Design review of a minibinder against a Verrucomicrobiaceae RNA polymerase sigma factor

The target is an RNA polymerase sigma factor from Verrucomicrobiaceae, possibly a single domain of it: MPDSEQFTLVIQENHSSLRHYIGAFGVNPAWIDDIAQDTFLVAYRKWDDFQQVENPGAWLRAVAKNLVLNETAKVNRRQRLLNHNLTKLLVESEQDEAPVVDPKAHVARMDALRSCMGHLSQKTRGVVEARYFGELNSFQIAHNLTMKPTAVRKLLFHARQSLAECMRAKSIELPET

The starting binder is: MTKKEKIEELEEILKELIRDALRAYRLADELKAMKGSKKAKKLYKETQKTIKKILRLIPAVIKAIQRTEKQ

Co-folded model of the target and the binder:
């Protein structure tokens, strides 16, 4: 546990340089104060380690860098989860999941899927998103959108067909000509 | 309220005070950069008073956490 006056001095002496360091990563400016706050909280919780360091400013910057990397990793994980759920939608409309080892093909397929989602009407995209990202069943979606459950299921069926067709057009499948 | 629950509440207050100090410091820096404005100079002085109040509360909350841990 820190001496209460020493912790306050750490904030006073380091807040400006720490904020500038965090900003230099180019993160969302709204994150800078939150990352700085969390950095000082780490120093508070690990006070015994912190008070023994030769360079307190460098220690704080190292903590802040790790927190920036963790926030970046969370954003990338959300993007991977989105891509996973969209891939499941495509597999359900065609057949079993196809294993893909080639990273280039995986990235291109995800980009094509995002583009194809953009071709859906706003209503159809909303139903697909509610089903696969919101994890709502057809009855819940029907209630939320003032639709019959059979209409929701029919809309999902047609959305899968449209996405599959769009994805095939973007895949290199050679036509006879 | 349990000992751990009281400490967690006090640590949330500490977290909020740290955030408030950081935001007040940023506002002070922005106001100081607005040279030639009488309104900015007045707000800068008020912001410095607020910073001092926050910085006095932080030690008090840390002492309260320490007293609670000893109970």
């Amino acid at each position: 546990m820190p001496d209460s006056e020493q912790f306050t001095l750490v904030i006073q002496e380091n807040h400006s340089s720490l904020r500038h360091y965090i900003g230099a990563f180019g993160v969302n400016p709204a994150w800078i104060d939150d990352i700085a706050q969390d950095t000082f909280l780490v120093a508070y919780r690990k006070w015994d380690d912190f008070q023994q360091v030769e360079n307190p400013g460098a220690w704080l910057r190292a903590v802040a860098k790790n927190l920036v990397l963790n926030e970046t990793a969370k954003v990338n994980r959300r993007q991977r989860l989105l891509n996973h759920n969209l891939t499941k939608l495509l597999v359900e409309s065609e057949q079993d999941e196809a294993p893909v080892v080639d990273p280039k093909a995986h990235v291109a397929r995800m980009d094509a899927l995002r583009s194809c989602m953009g071709h859906l009407s706003q209503k159809t995209r909303g139903v697909v998103e509610a089903r696969y990202f919101g994890e709502l069943n057809s009855f819940q979606i029907a209630h939320n959108l003032t639709m019959k459950p059979t209409a929701v299921r029919k809309l999902l069926f047609h959305a899968r067909q449209s996405l599959a067709e769009c994805m095939r057009a973007k895949s290199i499948e050679l036509p006879e000509t | 309220m349990t000992k751990k629950e009281k400490i967690e509440e006090l640590e949330e207050i500490l977290k909020e005070l740290i955030r408030d100090a950081l935001r007040a410091y940023r506002l002070a820096d922005e106001l100081k950069a607005m040279k030639g404005s009488k309104k900015a100079k007045k707000l800068y002085k008020e912001t410095q008073k607020t910073i001092k109040k926050i910085l006095r509360l932080i030690p008090a909350v840390i002492k309260a956490i320490q007293r609670t841990e000893k109970q």

All structures and outcomes below are computed predictions, and none has been measured.

Step 1. Leu22Asp, in the binder's first helix, is predicted to impair binding greatly relative to the starting design, which remains the incumbent, the best design so far. Leu22 rests against the target's Ala36, Gln37 and Phe40, while the aspartate variant cannot be placed reliably. Burying a carboxylate on this largely nonpolar patch probably costs hydration with little in return.

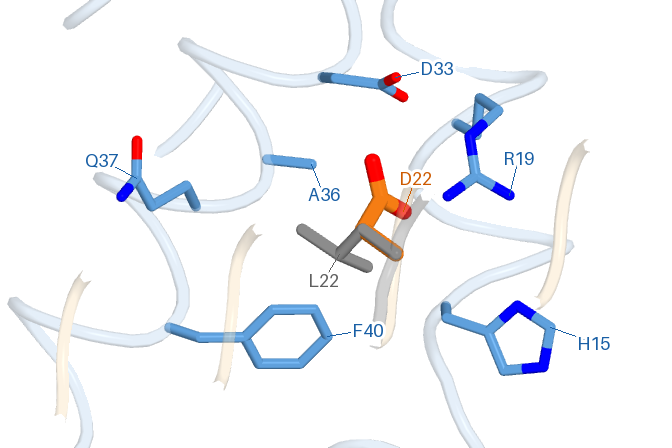
Leu22Asp laid onto the earlier pose near target Ala36, Gln37 and Phe40, with the old side chain gray, the new one orange and target residues blue. These views use one predicted model apiece and draw its polar contacts as dashes; the discussion ignores those that don't recur across predictions.

Step 2. Arg26Glu, a turn further along, is disfavored by the calculation and is dropped. Arg26 forms a salt bridge with the target's Asp33 and lies against the target's Arg19. The variant has no dependable pose, but the likely cause is that an attraction to Asp33 becomes a repulsion.

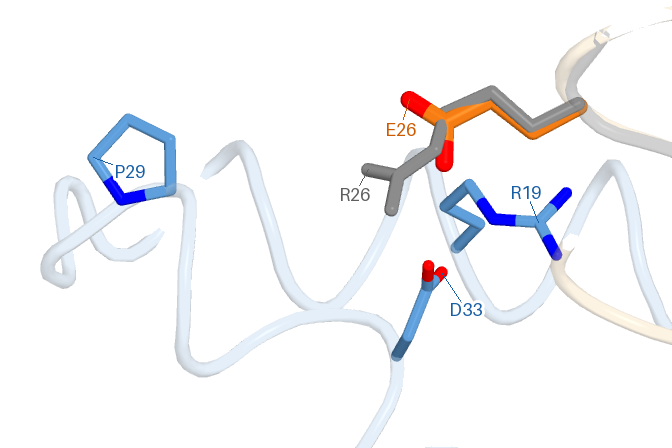
Arg26Glu laid onto the earlier pose, with target Arg19, Pro29 and Asp33.

Step 3. With Tyr25His the modelled interface deteriorates, so the tyrosine stays. Its ring lies against the target's His15, and the model finds no convincing arrangement for the histidine variant. A smaller, more polar ring may cover this surface less well.

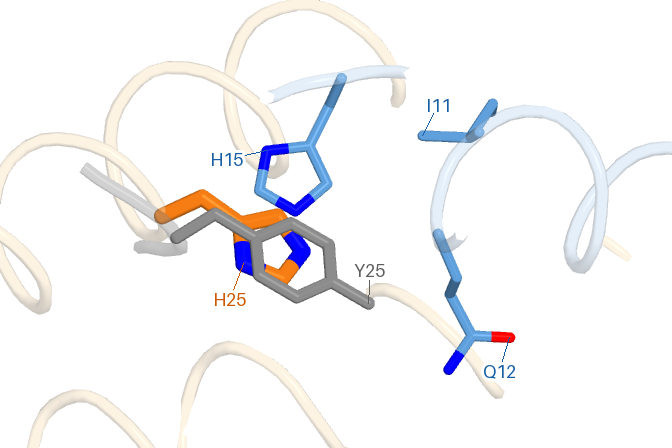
Tyr25His, with target Ile11, Gln12 and His15.

Step 4. Pro59Arg, in the binder's second helix, is predicted to improve binding and becomes the incumbent. Proline touches the target's Ser4 and Glu5. Arginine keeps these contacts and extends to Thr8, making a hydrogen bond, while the binder's Ile58 also comes to rest on Thr8. A long, positive hydrogen-bond donor plausibly suits this polar, acidic spot, and removing a proline may also steady the helix.

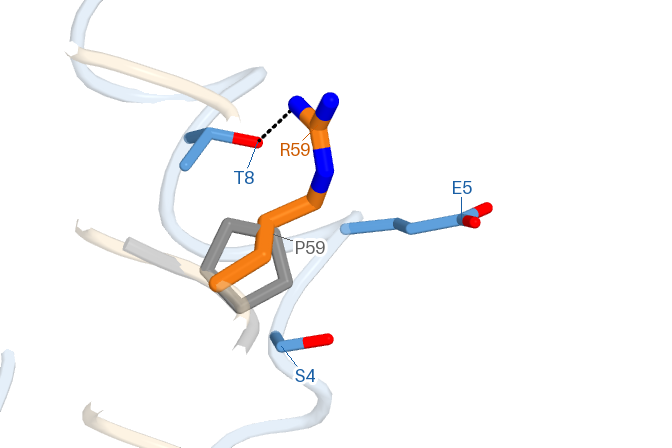
Pro59Arg with target Ser4, Glu5 and Thr8, the old binder laid onto the new pose.

Step 5. Arg26Glu, now on the design carrying Arg59, is computed to be strongly unfavorable and is discarded. This time there is a pose to inspect, though it has shifted. Glu26 pairs with the target's Arg19, but loses the salt bridge to Asp33 and sits close to that like charge. The new ion pair apparently cannot make up for it.

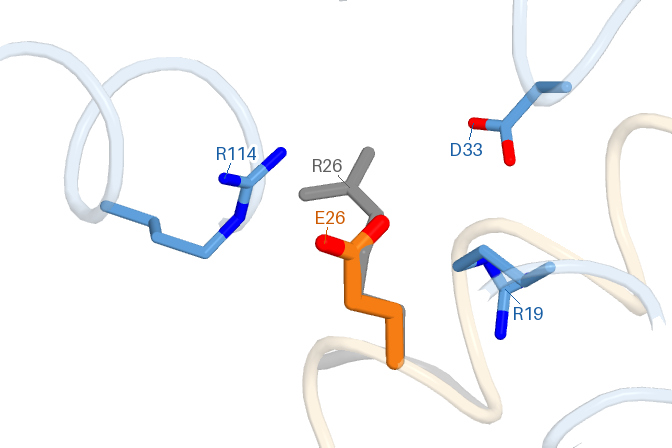
Arg26Glu with target Arg19, Asp33 and Arg114, the old binder laid onto the new pose.

Step 6. The variant combining Ile18Ala and Glu69Val is expected to be a much weaker binder, and neither replacement is kept. Ile18, in the first helix, fits against the target's Phe7, Gln37 and Phe40, whereas alanine only grazes Gln37. Near the end of the second helix, Val69 all but loses the contact that glutamate makes with the target's Met1, and the pose moves. A cavity beside the phenylalanines is the likelier cause, though the pairing prevents a firm assignment.

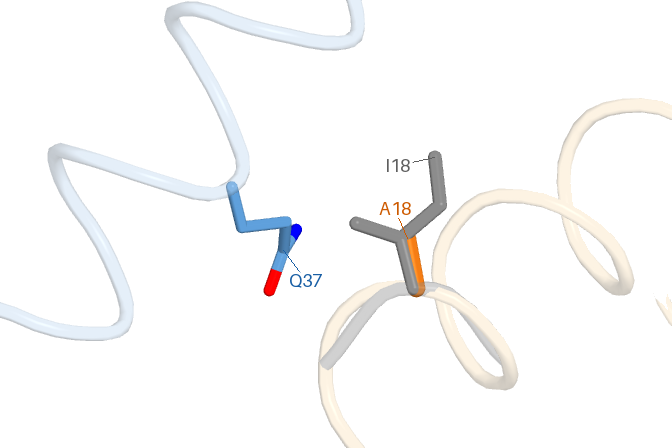
Ile18Ala with target Gln37, the old binder laid onto the new pose.

Step 7. Lys52Asn and Gln66Asn, both in the second helix, are together favored by the calculation and enter the incumbent. Position 52 has no lasting target contact before or after. Asn66, like the glutamine, touches the target's Met1 and hydrogen bonds to the backbone of Pro2. The binder shifts, bringing its Ile18 onto Leu41 and its Lys70 onto Met1, while Ile65 leaves Met1. The shorter amide may seat the helix better, but neither replacement can be credited separately.

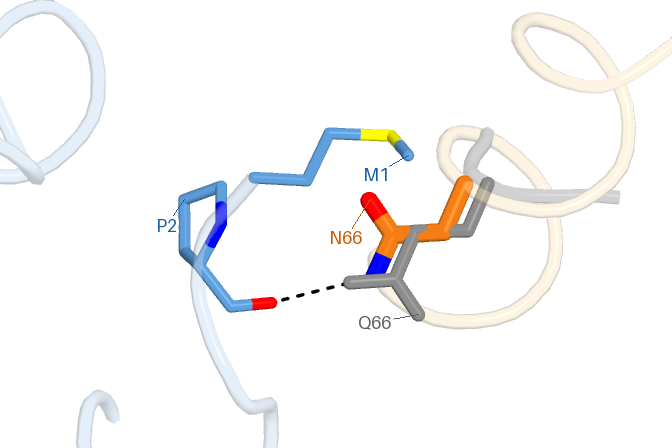
Gln66Asn, with target Met1 and Pro2.

Step 8. The modelled interface deteriorates with Glu11Val and Ile62Leu, and the incumbent stands. Position 11, in the first helix, only brushes the target's Tyr44 and Arg45 either way, and Leu62 meets Ser4, Phe7 and Tyr44 as isoleucine does. The pose changes, however: the binder's Asn66 and Lys70 leave Met1, and the hydrogen bond to Pro2 goes, although Ile65 regains Met1. Either the different branching at 62 or the loss of an acid near Arg45 could be responsible.

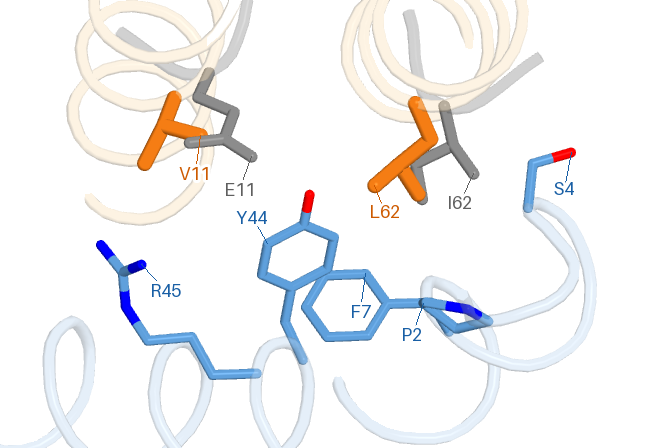
Ile62Leu and Glu11Val, with target Pro2, Ser4, Phe7, Tyr44 and Arg45.

Step 9. Arg19Asn, in the binder's first helix, is predicted to impair binding and is set aside. In the incumbent this arginine forms a salt bridge with the target's Asp34 and leans on Gln37. Asparagine still touches Gln37 but offers Asp34 only a hydrogen bond, and in the shifted pose the binder's Ile18 leaves Phe40. A short, neutral amide seems a poorer partner for the aspartate than a long, positive side chain.

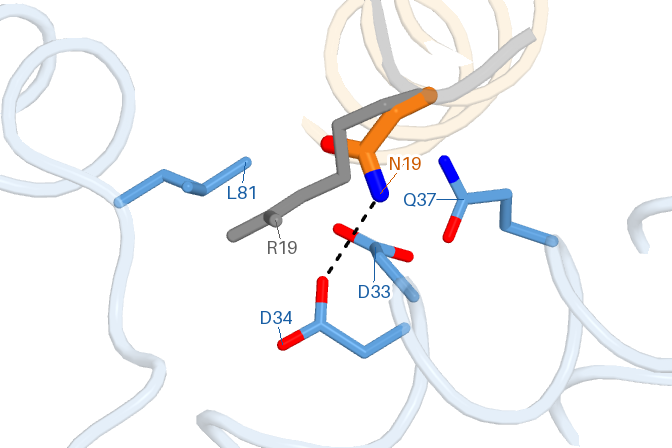
Arg19Asn with target Asp33, Asp34, Gln37 and Leu81, the old binder laid onto the new pose.

Step 10. Ile58Lys with Ile62Ser is heavily disfavored by the calculation, and both isoleucines are retained. They sit a turn apart on the second helix, Ile58 against the target's Phe7 and Thr8, and Ile62 against Ser4, Phe7 and Tyr44. The variant yields no trustworthy pose. A charge and a small hydroxyl probably strip Phe7 of its nonpolar cover, though their separate costs are unknown.

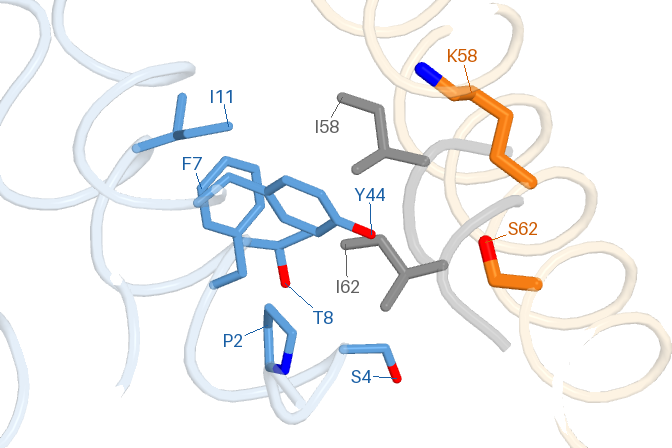
Ile62Ser and Ile58Lys laid onto the earlier pose, with target Pro2, Ser4, Phe7, Thr8, Ile11 and Tyr44.

Step 11. Glu16Ala, in the first helix, gives what is expected to be a stronger binder, and it becomes the incumbent. Both side chains make only glancing contact with the target's Gln37, so the contacts do not explain the gain. Alanine's preference for helices could contribute, as could removing a negative charge from a helix that faces the target's aspartates.

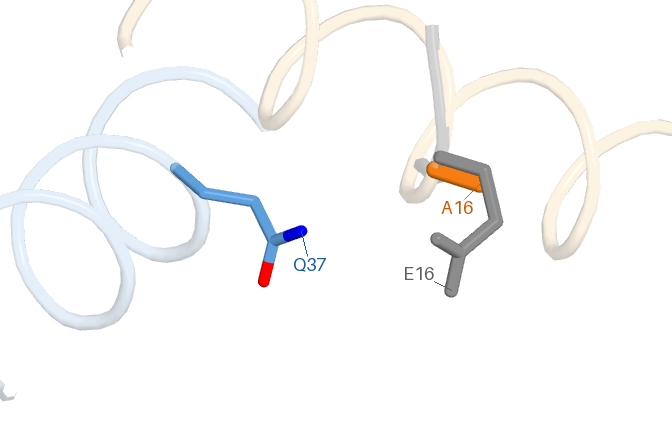
Glu16Ala, with target Gln37.

Step 12. Arg26Glu together with Leu55Arg is predicted to impair binding severely, and the pair is rejected. Glu26 again pairs with the target's Arg19 while crowding Asp33. In the second helix, Arg55 keeps leucine's contact with the target's Thr8 and trades packing on Gln12 for a hydrogen bond. The binder's Ile18 and Tyr25 gain contact with Ile11, but its Arg23 leaves Asp33, its Asp29 loses a salt bridge to the target's Arg19, and its Arg59 loses the hydrogen bond to Thr8. Since Arg26Glu is unfavorable alone, this says little about Arg55.

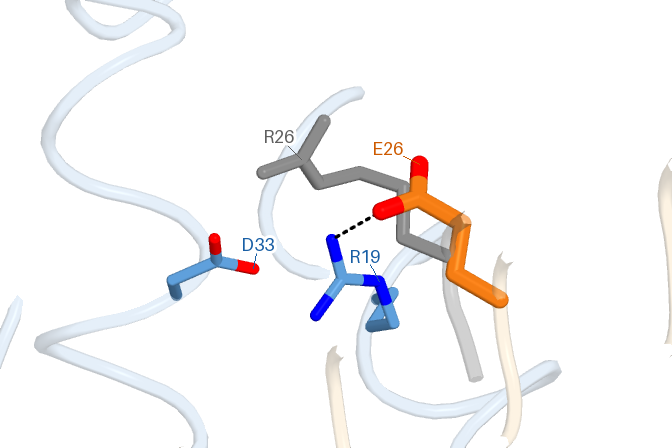
Arg26Glu, with target Arg19 and Asp33.

Step 13. Lys63Arg, in the second helix, leaves predicted binding essentially unchanged and is not adopted. Lysine rests on the target's Ser4, which arginine scarcely reaches. The charge is preserved, and this contact appears to matter little.

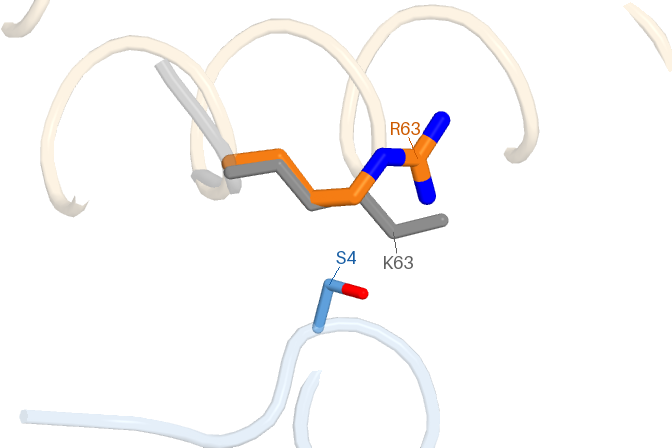
Lys63Arg, with target Ser4.

Step 14. Glu69Arg is computed to be roughly neutral, so the incumbent keeps its glutamate. Both residues lie against the target's Met1, suggesting that this contact uses the side chain's hydrocarbon stem and is indifferent to the charge at its tip.

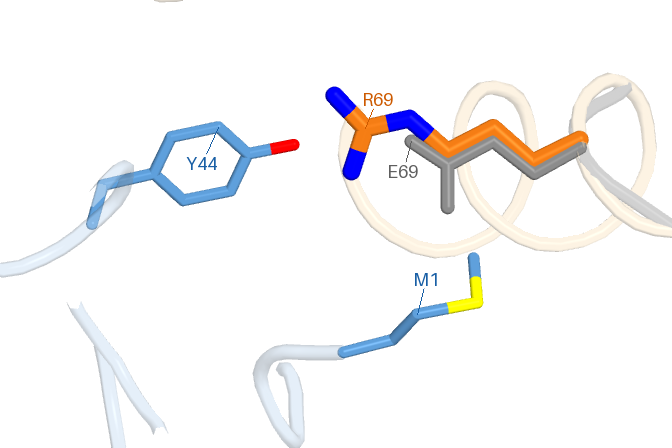
Glu69Arg, with target Met1 and Tyr44.

Step 15. With Ile18Val the modelled interface holds about level, and the isoleucine stays. Valine keeps the target's Phe7 and Gln37, giving up Phe40 and picking up Ile11. A slightly smaller branched side chain seems sufficient here, where the alanine of step 6 loses nearly all contact. The result also suggests that losing Phe40 is not the main cost in step 9.

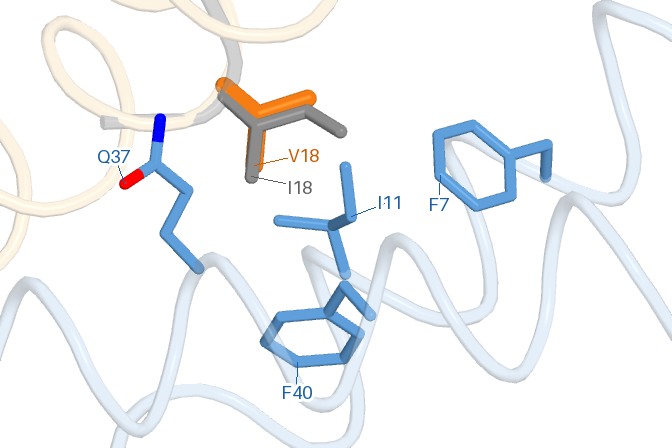
Ile18Val, with target Phe7, Ile11, Gln37 and Phe40.

Step 16. Arg19Lys makes no appreciable difference to predicted binding and is not carried forward. Lysine preserves the salt bridge with the target's Asp34 and the contact with Gln37, although the binder's Arg23 leaves Asp33. Taken with step 9, this suggests that the position needs reach and positive charge, which either basic residue can supply.

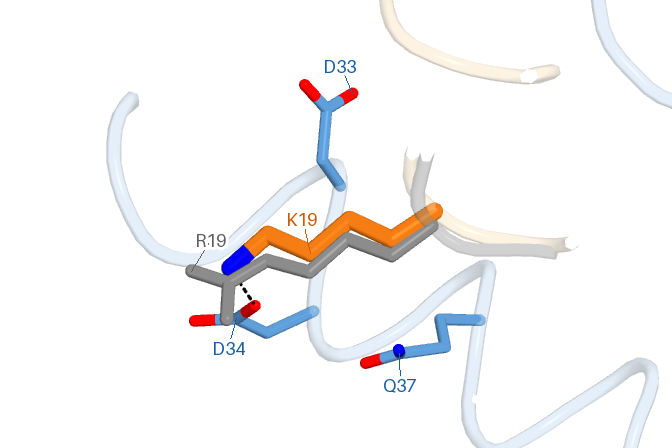
Arg19Lys, with target Asp33, Asp34 and Gln37.

The best design overall is the incumbent from step 11, carrying Glu16Ala, Lys52Asn, Pro59Arg and Gln66Asn. It has a confidently modelled interface and is expected to be a much stronger binder than the starting design.

Its sequence is: MTKKEKIEELEEILKALIRDALRAYRLADELKAMKGSKKAKKLYKETQKTINKILRLIRAVIKAINRTEKQ

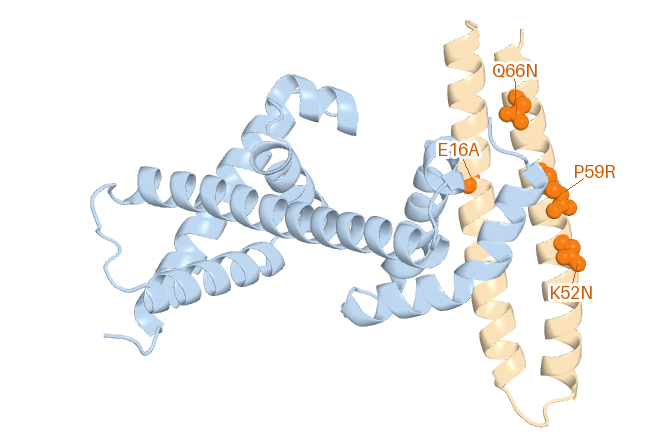
The whole final complex, with the target pale blue, the binder pale orange and the side chains that differ from the start as orange spheres.

Against this target, the predictions favor a nonpolar center covering its helical residues Phe7, Phe40 and Tyr44. The binder supplies this with leucine at 22, isoleucine or valine at 18, and isoleucines at 58 and 62, although the last two are tested only in paired replacements. Leu14 and Lys15 also contact the target's Tyr44 and Leu41, respectively, but are untested. At binder position 25, beside the target's His15, tyrosine is preferred to histidine.

Around that center, the predictions favor long, positive side chains facing the target's acids: Arg26 at Asp33, arginine or lysine at binder position 19 for Asp34, and Arg59, which in the final model forms a salt bridge with Glu5 and a hydrogen bond with Thr8. The binder's Glu11 and Asp29 pair with the target's Arg45 and Arg19, though neither is tested alone. Ala16 is worth keeping, as are Asn52 and Asn66 together, with Asn66 holding the backbone of the target's N-terminal loop. Positions 63 and 69 tolerate arginine without predicted benefit.

The calculations most clearly disfavor an acid at binder position 22 or 26. They also argue against a short, neutral residue at 19 and, on the evidence of paired replacements, against very small or charged side chains over the target's phenylalanines.